# Shaping a nanobody against a TonB-dependent receptor

The surface we are looking at is a helix with two aromatic side chains at one end, a neighbouring strand, and the loops around them. It belongs to a TonB-dependent receptor from Alphaproteobacteria, and our sequence may be just one domain of that protein.

Here is the target: MRASSTDPLSQFTVDVVFFSGTEQFATETYQVSATTWYMAEQQALHMSVGSAYDNSRIPDLSRTANVRAA

And here is the starting nanobody: EVQLVESGGGLVKPGGSLRLSCAASGFTISNYDMAWFRQAPGKEREFVSAIAVNGRIAYARSVKGRFTISRDNAKNSLYLQMNSLRAEDTAVYYCAALQRTITKSGRPNAGYWGQGTLVTVSS

Predicted complex (target, then binder):
């Protein structure tokens, strides 16, 4: 598949932080190949769908992704 | 009703410039990461640029140095200044409002998308 043939991929370390309401309760870290730090965060959010922390029993579940500073 | 409406596309010669605008209604853009994507015929949609809620900016490497993203929260609008245009920049350009914090289990949502504006770069 030819998703982005003009831009090279870089490697990013991305933390996905899970919250219940305002309380952070877990972090999962992903190694992501993407064209930019922003797309790396989006890819990590997609990957987090398979996480044990993506659990419907957790009240007010949410998550955000942050690329680690180099 | 939520709407993102792009404008400013058109036909331009290589080396020329265009400025795209995206006007939002029905929601406040200040709470979203705002982004531009583009899709050329026969290709997948690709990332162009984003400006996050906190002001951090990303550019695809193919456009960095030539394109400038900006947002004007008072006008509820997003802009893309495109300079030094090339034939490979030809595409439909889409404005998107992307969630910073994802609340749905199972699939991250991009939030809202515009209908696109066509940019053609040709001699």
């Amino acid at each position: 598949m030819r998703a982005s043939s003009t831009d090279p991929l870089s490697q990013f370390t991305v933390d996905v932080v899970f919250f219940s309401g305002t309380e952070q309760f877990a972090t999962e870290t992903y190694q992501v190949s993407a064209t930019t730090w922003y797309m790396a965060e989006q890819q990590a959010l997609h990957m987090s769908v398979g996480s044990a922390y993506d659990n419907s029993r957790i009240p007010d579940l949410s998550r955000t992704a942050n690329v680690r500073a180099a | 009703e939520v709407q993102l409406v792009e404008s400013g596309g058109g036909l331009v010669k290589p080396g020329g410039s265009l400025r795209l605008s995206c006007a939002a209604s029905g929601f406040t853009i200040s709470n979203y990461d705002m982004a531009w994507f583009r899709q050329a015929p026969g290709k997948e949609r690709e990332f162009v640029s984003a400006i996050a809620v906190n002001g951090r900016i990303a550019y695809a490497r193919s456009v960095k140095g030539r394109f400038t993203i900006s947002r004007d929260n008072a006008k509820n609008s997003l802009y893309l200044q495109m300079n030094s245009l090339r034939a490979e920049d030809t595409a439909v350009y889409y404005c998107a409002a992307l969630q910073r914090t994802i609340t749905k289990s199972g699939r991250p949502n991009a939030g809202y998308w515009g209908q696109g504006t066509l940019v053609t770069v040709s001699s």

Every structure and every verdict on binding here comes from computation, not experiment. Numbering runs sequentially along each chain, without an antibody scheme.

At the start, the nanobody's CDR2 and nearby framework cover target W37, Y38 and M39, while CDR3 reaches along the helix to the strand around target R63. Each candidate makes two edits to the working design, our best so far. Residues belong to the binder unless I call them the target's.

## 1. I57V and I102V

We begin by shortening two isoleucines. In CDR2, I57 hydrogen-bonds through its backbone to target W37. In CDR3, I102 rests against target L45 and R63, pairing backbones with the latter.

The predicted effect is strongly negative. No reliable pose emerges, so the contacts cannot tell us why such small edits cost so much.

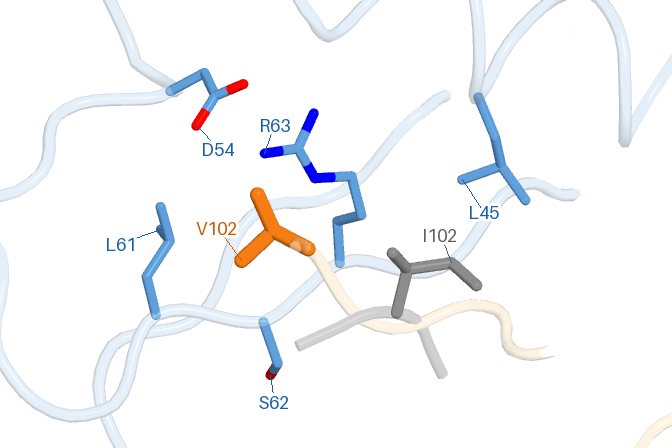
I102V near target L45 and R63, with the old side chain gray, the new one orange and target residues blue. The close-ups each come from a single predicted structure, whose polar contacts are dashed; a bond that most other predictions lack is treated as absent in the text.

## 2. T101I and T103K

These CDR3 threonines only graze the target strand, T101 at S62 through T64 and T103 at L61 and S62. One becomes hydrophobic, the other positively charged.

This candidate ranks far lower and has no convincing placement. Light contact, it seems, does not guarantee freedom to change.

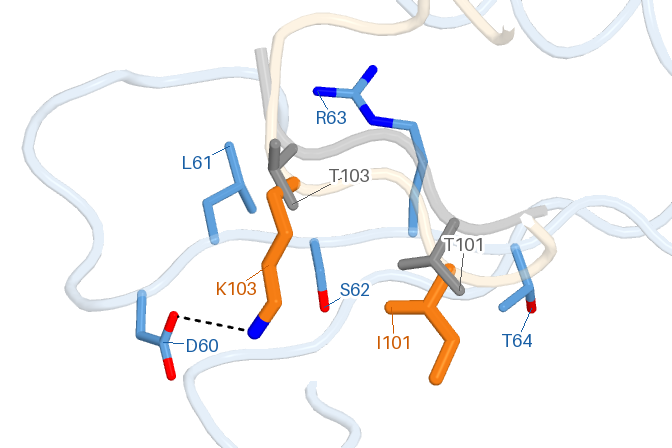
T101I and T103K beside target D60 through T64.

## 3. I57T and S105A

Here I57, whose backbone bonds to target W37, turns polar, and S105 in CDR3, which hydrogen-bonds to target D54, loses its hydroxyl.

The pair is expected to hurt. T57 keeps the backbone bond, A105 lies against target D54, N55 and S56, and the backbone of K104 gains a bond to target R63. Perhaps those gains cannot repay the lost serine bond, though I57T may contribute.

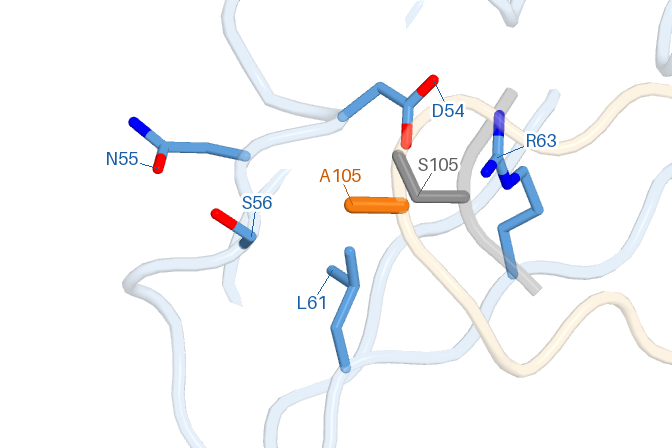
S105A with target D54, N55 and S56.

## 4. T103Q and G106F

Now we enlarge two CDR3 residues. T103 brushes target L61 and S62, while the backbone of G106 bonds to target D54.

The candidate ranks lower. Q103 stays peripheral, and F106 trades the bond for packing against target L45, H46 and V49. The loop may need glycine's flexibility more than extra hydrophobic contact.

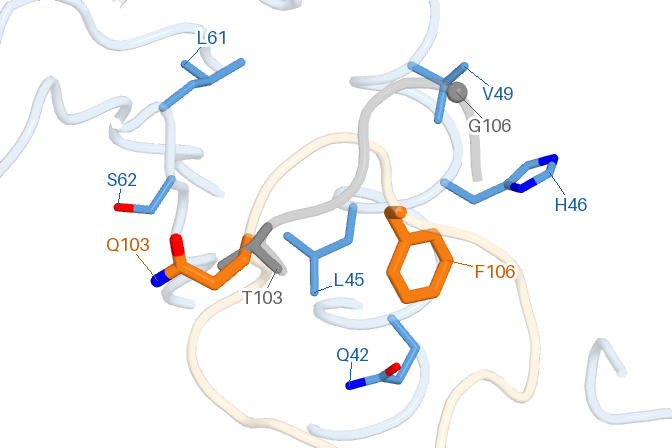
G106F and T103Q near target L45, H46, V49, L61 and S62, with the old binder overlaid on the new pose.

## 5. D33E and T103Q

D33, in CDR1, both packs against and hydrogen-bonds to target Y38. We lengthen it by one carbon and repeat T103Q at the edge of the target strand.

This is predicted to be strongly deleterious, leaving no dependable pose. Glutamate keeps the charge, so its longer reach is a plausible problem, but it is not tested alone.

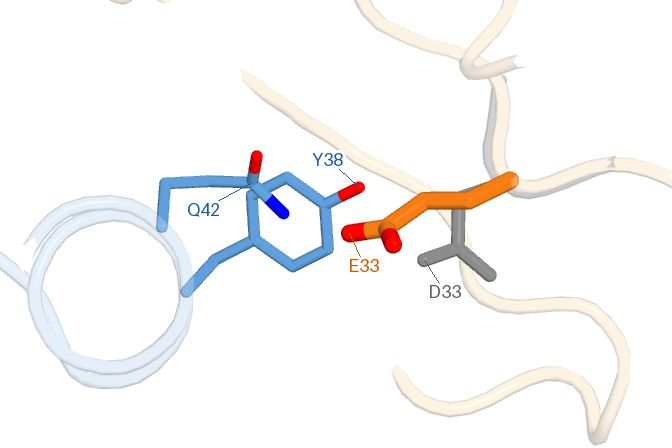
D33E near target Y38 and Q42, with the variant overlaid on the working design's pose.

## 6. D33S and S105G

This time two hydrogen-bonding residues shrink: D33, the partner of target Y38, and S105, the partner of target D54.

The predicted effect is sharply negative. The complex cannot be modelled with confidence, possibly because two separate polar anchors are disturbed at once.

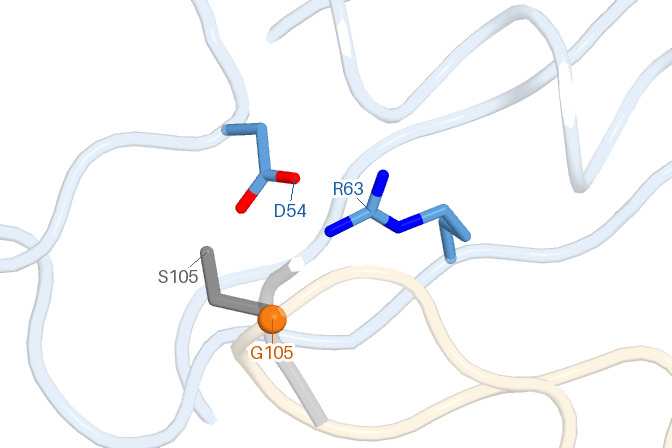
S105G beside target D54 and R63.

## 7. L98N and P108A

Toward opposite ends of CDR3, L98 leans on target Y38 and P108 on target H46.

Replacing them is expected to hurt. N98 hydrogen-bonds to target Y38 and touches Q42, while A108 meets target L45. Elsewhere, A35 and A52 gain contact with the target's aromatic pair, but F37 loses target M39, and D33 leaves target Y38 and sits near the like-charged target E41. That rearrangement probably costs more than the new bond returns.

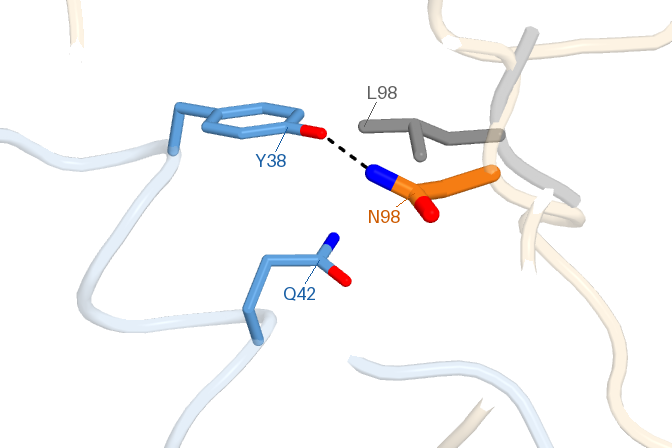
L98N with target Y38 and Q42.

## 8. A52S and L98F

A52, in CDR2, just reaches target W37 and gains a hydroxyl. L98, against target Y38, becomes aromatic.

Together they rank far lower. Two aromatic rings can pack well, but without a trustworthy pose we cannot see whether these do, or which edit is responsible.

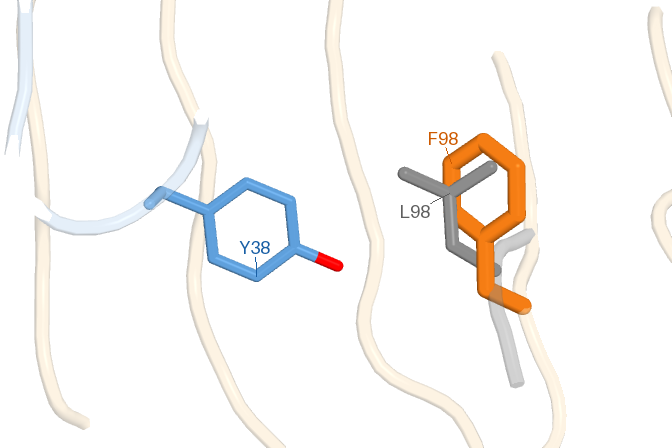
L98F beside target Y38, with the variant overlaid on the working design's pose.

## 9. I57T and L98F

Phenylalanine again replaces the leucine on target Y38, now with threonine at position 57, whose backbone bonds to target W37.

The combination is predicted to be highly deleterious, and its placement is uncertain. Each edit has appeared only with a partner, so we cannot separate their effects.

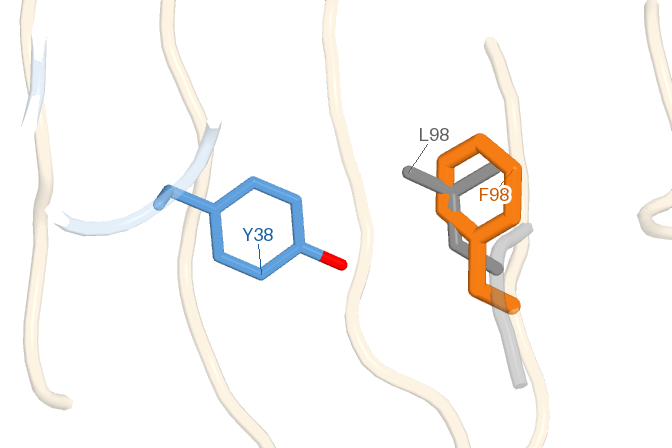
L98F and target Y38, with this variant superimposed on the working design's pose.

## 10. R100L and T101D

R100, in CDR3, makes a salt bridge with target E41 and hydrogen bonds to target T64 and A65. Its neighbour T101 skims the strand. The edits remove a positive charge and add a negative one.

The predicted effect is negative. Neither new residue holds a steady contact, the bonds from I102 to target R63 and S105 to target D54 disappear, and F37 leaves target M39. Although R56 picks up target E41, the losses suggest that the original pair helps seat CDR3.

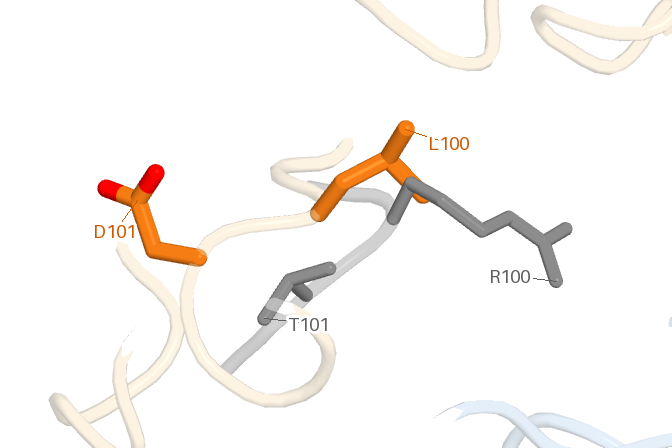
R100L and T101D, with the old binder overlaid on the new pose and no target residue close enough to draw.

## 11. T101I and I102Q

T101, lightly touching the target strand, becomes hydrophobic. I102, lying on target L45 and R63, becomes polar.

This candidate ranks lower. I101 remains marginal, while Q102 keeps target L45 and the backbone pairing but stops packing against target R63. E46 gains contact with target S4, and G106 loses its bond to target D54. A nonpolar side chain may suit position 102 better.

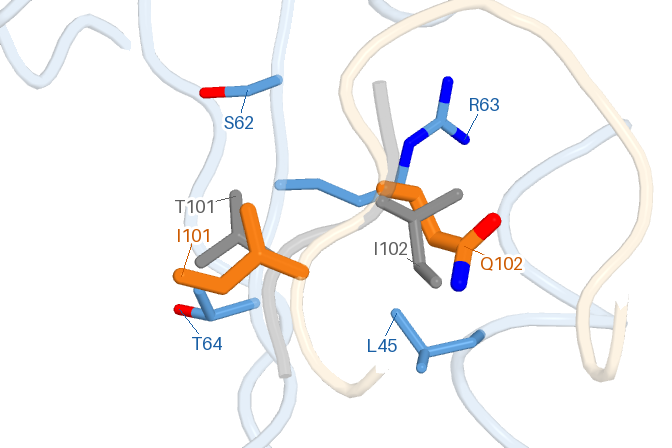
I102Q and T101I near target L45, S62, R63 and T64.

## 12. I57M and P108V

I57, with its backbone bond to target W37, becomes a flexible methionine, and P108, against target H46, loses its ring.

These edits are expected to hurt badly. There is no credible pose to explain why, although both could alter their loops' preferred shapes. The starting sequence remains our working design.

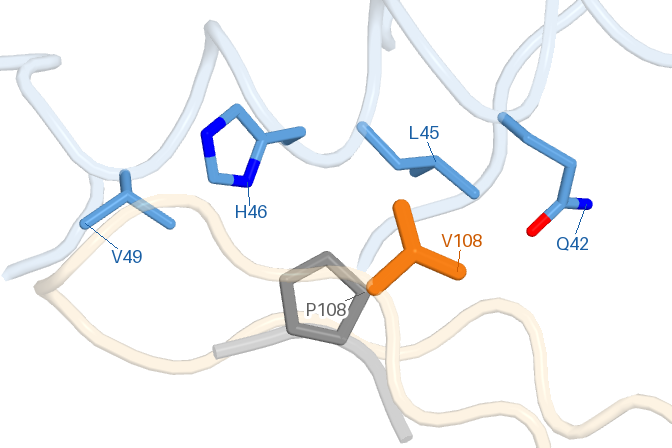
P108V near target L45, H46 and V49, with the variant overlaid on the working design's pose.

## 13. A58D and L98F

A58, in CDR2, offers a methyl group to target W37 and now becomes aspartate. L98, on target Y38, again becomes phenylalanine.

The predicted effect is strongly positive, and both edits enter the working design. D58 nestles against target T36, W37 and Y38, hydrogen-bonding to T36 and W37 and to the backbone of W37 and Y38. F98 packs against target Y38 and M1.

Backbone NH groups at the start of a helix lack their usual partners, and a carboxylate suits them well. D58 plausibly caps this target helix, which could explain why L98F fares differently here. Still, neither edit is tested alone.

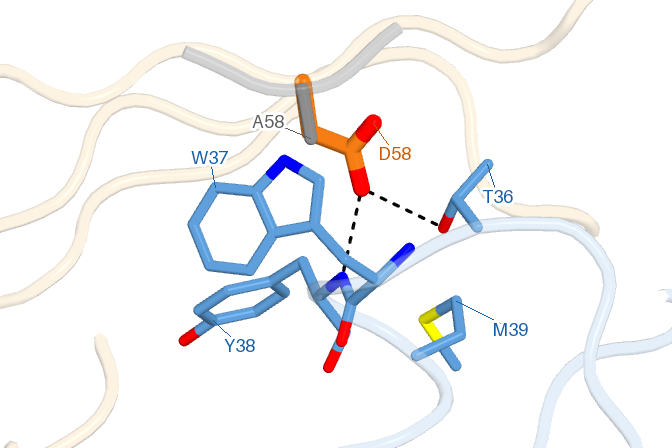
A58D with target T36, W37, Y38 and M39.

## 14. R107Y and P108G

In our new working design, R107 only grazes target V49, and P108 brushes target H46 and V49.

The pair is predicted to be neutral, and we do not keep it. The backbone of Y107 bonds to target R63, G108 makes only glancing contacts, and S105 gains target S56. These additions apparently offer little, or offset the loss of proline's rigidity.

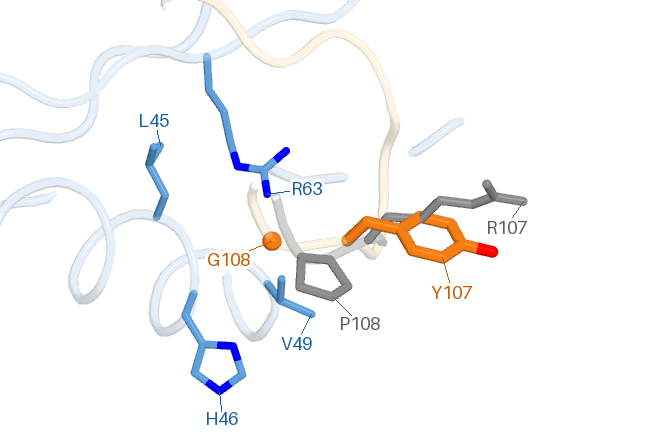
P108G and R107Y near target L45, H46, V49 and R63.

## 15. A52T and I102V

A52, scarcely touching target W37, grows to threonine. I102, against target L45 and R63, loses a carbon.

This is predicted to be beneficial, and both edits carry forward. T52 packs against target W37 and Y38. V102 gives up packing on target R63 but keeps that backbone pairing and its contact with target L45. Better filling beside the aromatic rings is a likely reason, though unproven. Recall that I102V fares poorly in candidate 1, with a different partner and background.

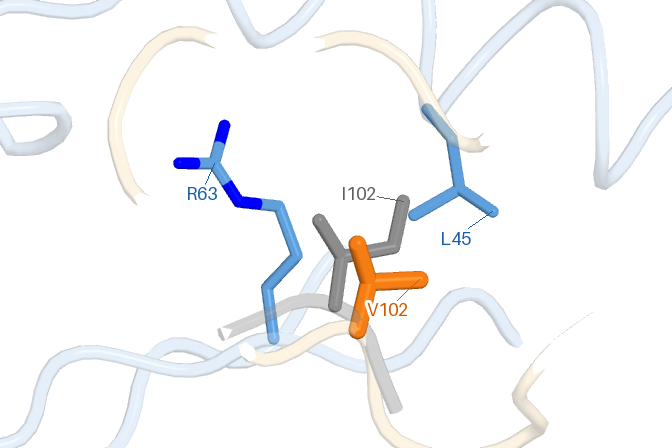
I102V beside target L45 and R63.

## 16. T52I and P108G

T52, against target W37 and Y38, becomes isoleucine, and P108, at the fringe of target H46 and V49, becomes glycine.

The ranking hardly moves, so the working design stays. I52 touches the same rings, and G108 remains peripheral. This suggests that branched bulk matters more at position 52 than the hydroxyl does.

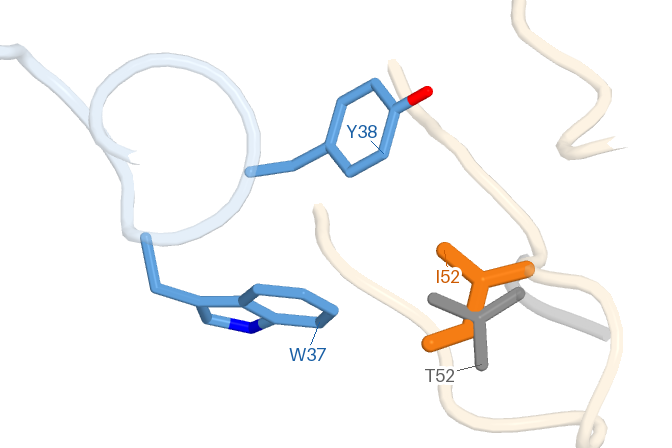
T52I with target W37 and Y38.

## 17. D58Q and F98Y

D58, bonded to target T36 through Y38, becomes longer and uncharged. F98, against target M1 and Y38, gains a hydroxyl.

The candidate ranks far lower, with no reliable pose. Losing the proposed helix cap would fit, but so would burying an unpartnered hydroxyl.

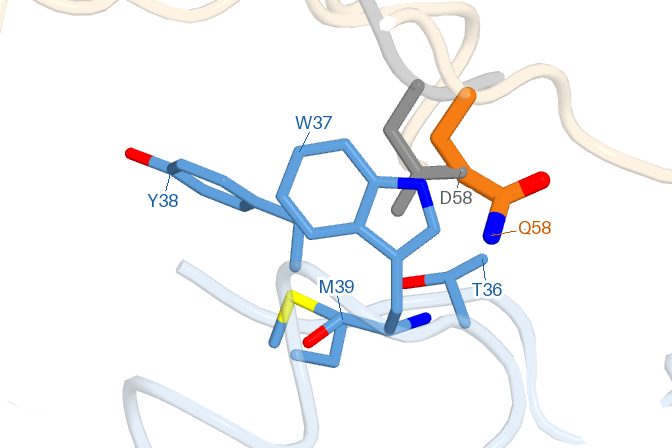
D58Q near target T36 through M39.

## What this target wants

The best design is candidate 15, which carries A52T, A58D, L98F and I102V. It ranks far above the start, with a confidently predicted interface.

Here is its sequence: EVQLVESGGGLVKPGGSLRLSCAASGFTISNYDMAWFRQAPGKEREFVSAITVNGRIDYARSVKGRFTISRDNAKNSLYLQMNSLRAEDTAVYYCAAFQRTVTKSGRPNAGYWGQGTLVTVSS

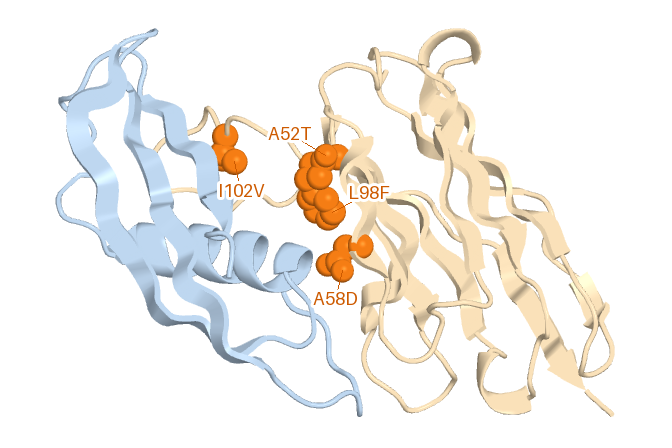
The whole final complex, with the target pale blue, the binder pale orange and side chains that differ from the start as orange spheres.

Because the edits come in pairs, preferences at single positions are inferences. At the start of the target helix, the predictions favor aspartate at binder position 58 together with phenylalanine at 98. Around target W37 and Y38, they favor a branched residue at 52, threonine or isoleucine, and keeping D33, while framework F37 and F47 cover target M39.

Along CDR3, they favor arginine at 100 for target E41, an aliphatic residue at 102 that meets target L45 while pairing backbones with target R63, and serine at 105 for target D54. Positions 107 and 108 look tolerant once D58 and F98 are present.

The predictions discourage resizing D33, replacing I57, putting polar groups at 98 or bulk at 106, and reversing the charge around 100. Above all, they favor close packing around the target's two aromatic rings, with a short carboxylate meeting the exposed backbone beside them.